# A Minibinder for a 3-Keto-Disaccharide Hydrolase Domain Protein

The target is a 3-keto-disaccharide hydrolase domain-containing protein from Bacteroidota.

Target sequence: MKKIYSTSLLWCALICLVSTVNAQNNTLTAQEKKDGWKLLFDGKTTAGWHNYNKKGIGAGWKVADGALYLDASTKEGRGDIVTDKTYQDYELVLEWKIDSCGNSGLMFNVVEDPASSAPYHSGPEMQILDNDCHPDGKIHKHRTGDLYDLIASSSEPVKHGDWNQFRIVSKNAHMEFYVNGVKVVEFTMHTPEWDQLVAGSKFKAWPVFGKSVKGSIALQDHGNKVWFRNLKIRELK

Starting binder sequence: MNYKNMTAKELYKEILKKGKKLEMSEEEREHFEKGVEKALKNKKKLQLAYSVLSKPPMTEEEKKVFLEFLNE

Backbone model:
């Protein structure tokens, strides 16, 4: 007695045949280009970046192995760097790695004012830190992924000693921070609640802090070797 | 200047200079100075202390954590 030969035994698991494409670092897929993504780092040059309140970029910011990195051992050519362009509503993605016990940061809505010596006077920071080694790792609002000195991350999905991904979504002053795909901070700027956060922080000393609806993206030189790659941004409508 | 290129003695001097700007009680000042002296034997610790002191003004929680770190 022959059972009906099910053509279901010939069903190809189409899911099993989906090839994963390993994207080359510092490139955009065709879909990402269509969705409006732009590279902030071409993988080869420092084009599109300059030192805060300077016309050029310092020699301490270097490119090697597909990464933009701060050579913190140099005496000269140091300082925070900012994008040449400014952004208001956007989605920003980047990857970073930091040296042992290191400190850095991703600042946004940074305003270049000749009277200001640093991006943090105006621009809030998504913290980059070796949480385990750096003394600031003992302070909730000062760890990786935190809105520095304002809001602690709800979890710590950071991969110690490895590449980590940050994503920031900014829309109508509503901000979301993601670490390795996990949302860790959410807030809305330019509200009474925002004003109370700032007033309770060290940034109350800087009247222009968090006041701008737009600005540049900054990468912090805090004196530690830090690497960045796969930096991309898309403006939201 | 990049603190990674500074000697332990240079770091010590700069840390004490930056520390003069901190609001500290007499007891906290003593702990600070004792901790920096103890850290002279550990250039990495002096580098971290310099890094912490190069940030915006410290909160009371930051100061407490920093003083404990120096004296570890």

Every structure here is a computer model, and every statement about binding is a prediction drawn from the modelled interface, not a measurement.

Candidate 1. Record for N5L/E28Q. Predicted outcome: gain of affinity. Both replacements enter the current lead. Binder N5, in the N-terminal loop, hydrogen-bonds through its side chain to the backbone of target S73. L5 cannot do that and makes only slight contact with S73. Position 28, in helix 2, has no steady target contact before or after, and binder S51 loses its hydrogen bond to target H222. The contacts therefore do not explain the gain.

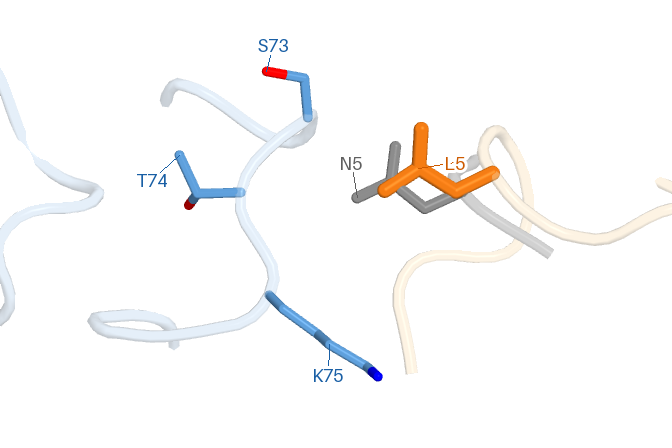
Close-up of N5L, with the old side chain gray, the new one orange, and target residues S73, T74 and K75 blue. Throughout, dashed lines are the polar contacts of just the one model drawn; some don't hold up in repeat predictions, and the text doesn't count them.

Candidate 2. Variant K55A/T59K/E72W, scored against the target: a predicted loss in affinity. The lead is unchanged. Binder K55, in the loop before helix 4, hydrogen-bonds to target N103 and packs against H222; the short A55 only grazes Y148 and K202. Near the C-terminus, E72 forms a salt bridge with target K138, which the uncharged W72 cannot replace. K59 does gain a salt bridge with target D149, but E62 loses its hydrogen bond to H142. Losing two charged side chains probably outweighs gaining one.

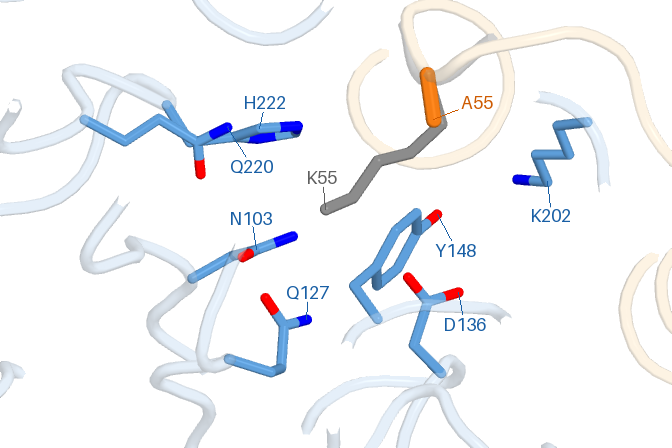
Close-up of K55A, with target residues N103, Q127, D136, Y148, K202, Q220 and H222.

Candidate 3. After L48Y/K55G, the binder is predicted to bind more loosely, so the lead stays. Binder L48, in helix 3, packs against target P135, a contact between two nonpolar side chains. The model does not place Y48 with confidence, nor G55. Glycine has no side chain with which to replace K55's contacts to N103 and H222, which may account for part of the loss.

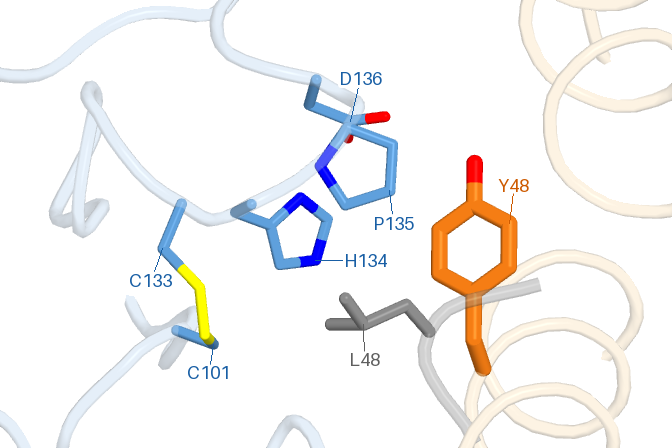
Close-up of L48Y, with target residues C101, C133, H134, P135 and D136.

Candidate 4. With Y3E/L48H/F69N, the binder is expected to bind much less tightly, and the lead is kept. Binder Y3, in the N-terminal loop, packs on target G223 and hydrogen-bonds to N224. L48 and F69, in helices 3 and 4, both pack on target P135. All three replacements are more polar, and none is confidently positioned. Polar side chains probably suit the nonpolar surface of P135 poorly, though the three effects cannot be separated.

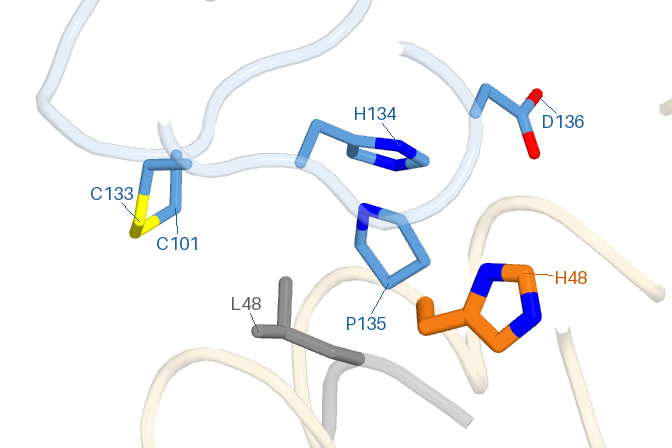
Close-up of L48H, with target residues C101, C133, H134, P135 and D136.

Candidate 5. Record for K55R/E62D/V65Y. Predicted outcome: no clear change in affinity. None of the three is adopted. R55 keeps the positive charge, forming a salt bridge with target E125 and packing on Y148 and H222. In helix 4, D62 keeps E62's salt bridge with target K202 but, being shorter, loses I139 and H142. Y65 still packs on I139 but leaves K138. Gains and losses may roughly cancel.

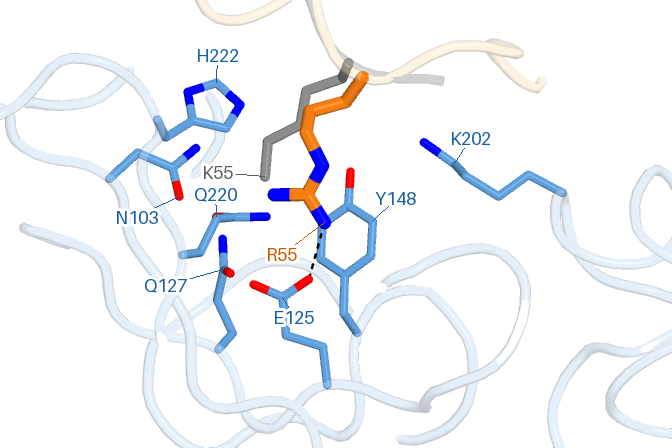
Close-up of K55R, with target residues N103, E125, Q127, Y148, K202, Q220 and H222.

Candidate 6. Variant L48V/E62Y/E72L, scored against the target: a predicted loss in affinity. The lead does not move. Valine is nonpolar like leucine but smaller, and V48 has no reliable placement against P135. Y62 and L72 are equally uncertain. Both lack the negative charge that E62 offers target K202 and E72 offers K138, a likely contributor to the loss.

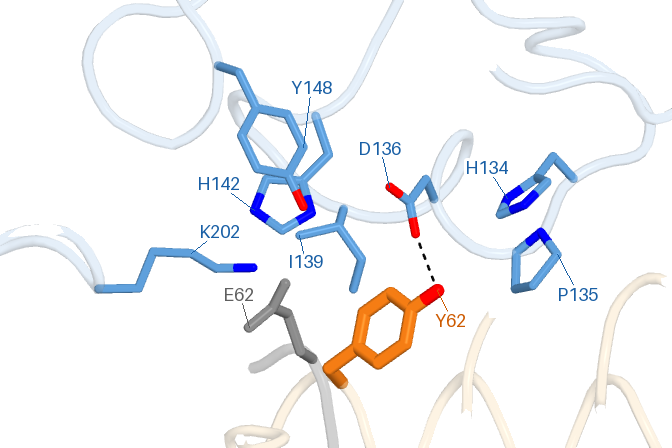
Close-up of E62Y, with target residues H134, P135, D136, I139, H142, Y148 and K202.

Candidate 7. After K44F/E72Y, the binder is predicted to bind more loosely, and the lead remains as it was. Binder K44, in helix 3, makes only light contact with target C101, whereas F44 packs on both C101 and C133. At the C-terminus, Y72 has no steady contact where E72 had its salt bridge with K138. The lost charge pair may matter more than the added aromatic packing.

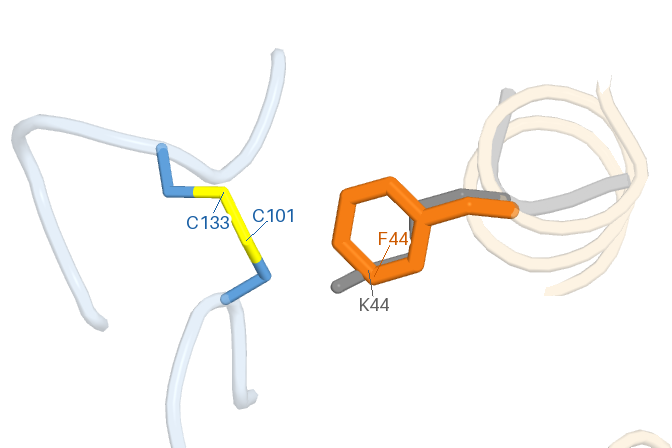
Close-up of K44F, with target residues C101 and C133.

Candidate 8. With L48S/P56I, the binder is expected to bind far less tightly, so neither replacement is kept. L48 packs on target P135, and P56, in the loop before helix 4, packs on Y120. Neither new side chain has a dependable position. Serine is small and polar, so it probably cannot replace leucine's nonpolar contact; the share due to P56I is unknown.

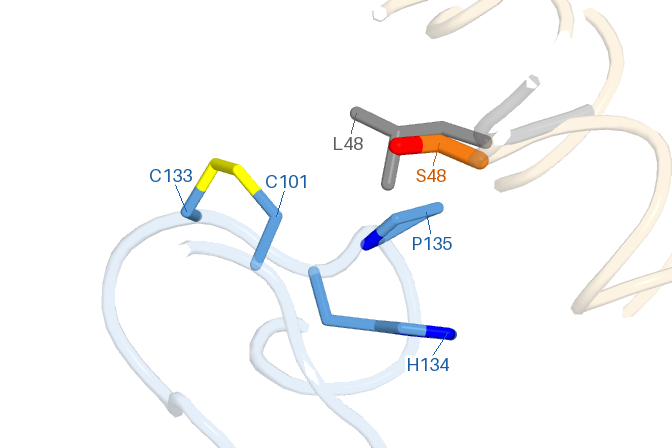
Close-up of L48S, with target residues C101, C133, H134 and P135.

Candidate 9. Record for M1W/P57Q/E61I. Predicted outcome: loss of affinity. The lead stands. M1, at the N-terminus, packs on target K75; P57, in the loop before helix 4, packs on W206; E61, in helix 4, lies only lightly against I139 and H140. The model is unsure of all three new side chains. Polar glutamine may suit W206 less well than proline does, but the replacements were not tested apart.

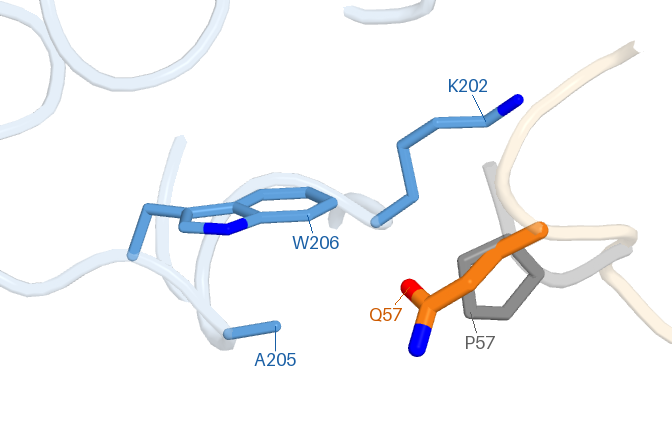
Close-up of P57Q, with target residues K202, A205 and W206.

Candidate 10. Variant Y3F/L22V, scored against the target: a predicted gain in affinity. Both replacements join the lead. F3 keeps the packing on target G223 but, lacking tyrosine's hydroxyl, gives up the hydrogen bond to N224. Position 22, in a loop, has no steady target contact with either residue. Elsewhere, N2 now packs on T74, and the backbone of S51 hydrogen-bonds to H222. These new contacts may help, though nothing shows which replacement brings them.

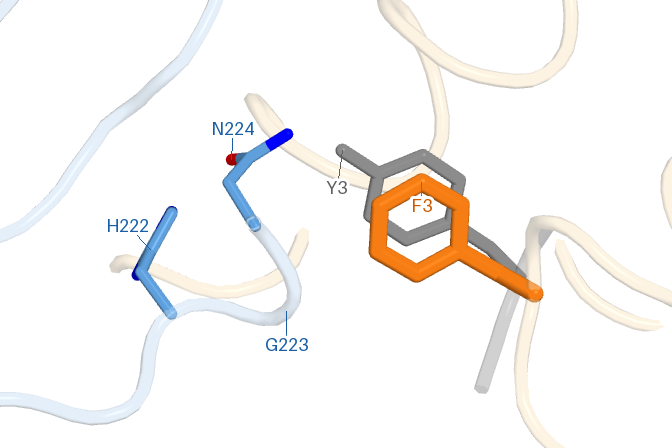
Close-up of Y3F, with target residues H222, G223 and N224.

Candidate 11. After A8L/K55R/F66L, the binder is predicted to bind more tightly, and all three replacements are carried forward. In this lead K55 already forms a salt bridge with target E125 and packs on Y148 and H222. R55 retains all of that and adds a hydrogen bond to Q220. Positions 8 and 66, in helices 1 and 4, have no steady target contact. L48 and S51 gain packing on H134, and V65 on P135, while N2 loses T74. Arginine's extra hydrogen bond is a plausible contributor, not a proven one.

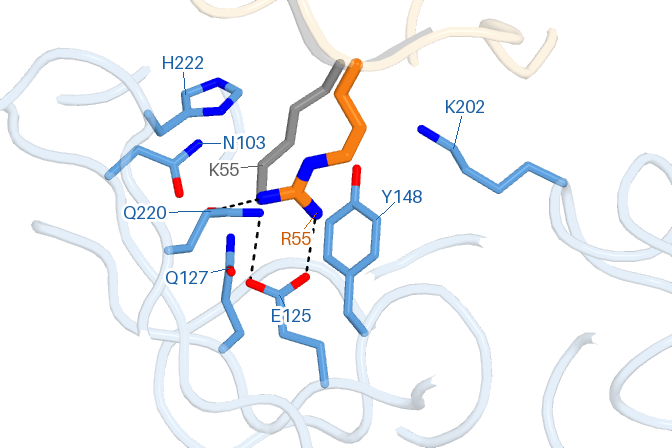
Close-up of K55R, with target residues N103, E125, Q127, Y148, K202, Q220 and H222.

Candidate 12. With E61L/E62D/E72M, the binder is expected to bind less tightly, leaving the lead in place. L61 packs on target I139, as E61 did. D62 keeps the salt bridge with K202 but loses I139, H142 and a hydrogen bond to Y148. M72 is uncharged and loses the salt bridge with K138. Those lost contacts fit the result, without showing which matters most.

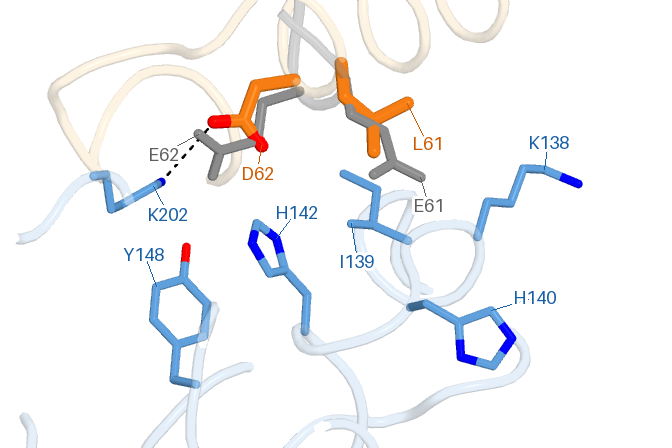
Close-up of E61L and E62D, with target residues K138, I139, H140, H142, Y148 and K202.

Candidate 13. Record for S25T/M58I/L67I. Predicted outcome: gain of affinity. All three replacements enter the lead. Positions 25 and 58 are in loops and 67 is in helix 4; none has a steady target contact before or after. Elsewhere, L5 now packs on target T74, R55 packs on Y120, and the backbone of P56 hydrogen-bonds to Y120. Any benefit from the replacements is presumably indirect, and the contacts do not reveal how it arises.

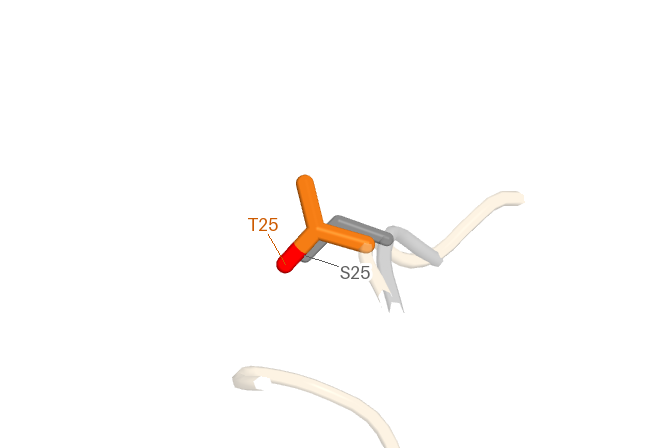
Close-up of S25T, where no target residue is close enough to be drawn.

Candidate 14. Variant K4Y/E62T, scored against the target: no clear change in predicted affinity. The lead is retained. Y4, in the N-terminal loop, packs on target A72 and N224 and hydrogen-bonds to N224, where K4 made only light contact. T62 still packs on I139 but loses the salt bridge with K202 and the contacts to H142 and Y148. L5 also loses T74, and R55 loses Y120. The new aromatic contacts may offset these losses.

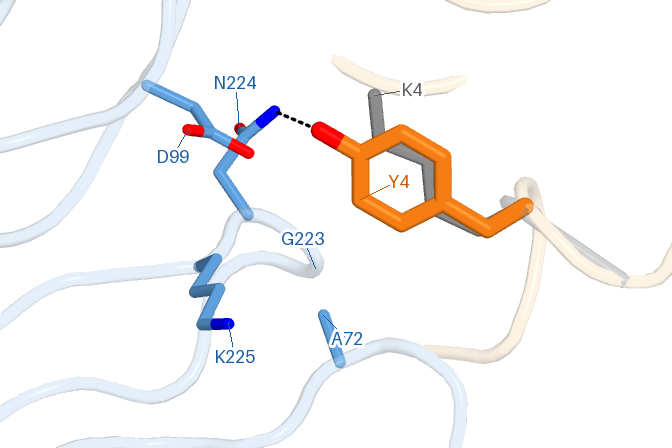
Close-up of K4Y, with target residues A72, D99, G223, N224 and K225.

Candidate 15. After F3Y/V65P, the binder is predicted to bind much more loosely, and the lead is unchanged. Y3 hydrogen-bonds to target N224 but loses its packing on G223. P65 keeps I139 but loses P135 and K138. M1 loses its contacts with R78, H222 and G223, while N2 gains some with A72 and R78. Proline tends to disrupt helices, so V65P may be the more damaging replacement, though the pair was not separated.

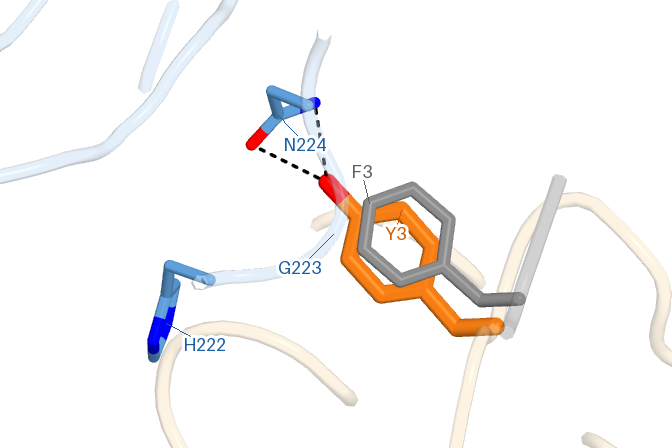
Close-up of F3Y, with target residues H222, G223 and N224.

The overall best is the lead set by candidate 13. It combines Y3F, N5L, A8L, L22V, S25T, E28Q, K55R, M58I, F66L and L67I, and its predicted affinity is far better than the starting design's.

Final binder sequence: MNFKLMTLKELYKEILKKGKKVEMTEEQREHFEKGVEKALKNKKKLQLAYSVLSRPPITEEEKKVLIEFLNE

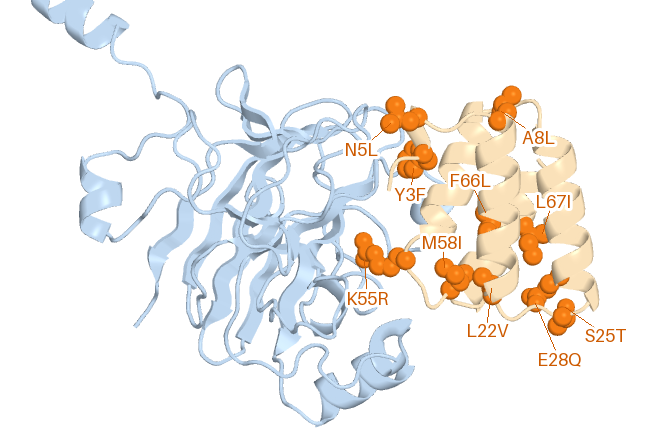
The whole final complex, with the target pale blue, the binder pale orange, and side chains that differ from the start shown as orange spheres.

What this target wants from a binder

The predictions favor leucine at binder position 48, against target H134 and P135: tyrosine, histidine, valine and serine all appear in weaker candidates. They favor a negative charge at 72 to pair with K138, since tryptophan, leucine, tyrosine and methionine all coincide with losses. At 55 they favor a long, positively charged side chain that reaches E125, with arginine at least as good as lysine; alanine and glycine do poorly. Phenylalanine suits position 3, beside G223.

Position 62 is less clear. Glutamate makes the most contacts, yet aspartate and threonine each appear in a candidate predicted to be unchanged, though aspartate also appears in a weaker one, as does tyrosine. At 65, valine serves well and tyrosine may be tolerated, but proline is best avoided. Prolines 56 and 57 and F69 also look worth keeping, on thinner evidence. All these replacements were tested in company, so each lesson is a lean, not a proof. Added contacts alone, as with K44F and T59K, did not ensure a better prediction.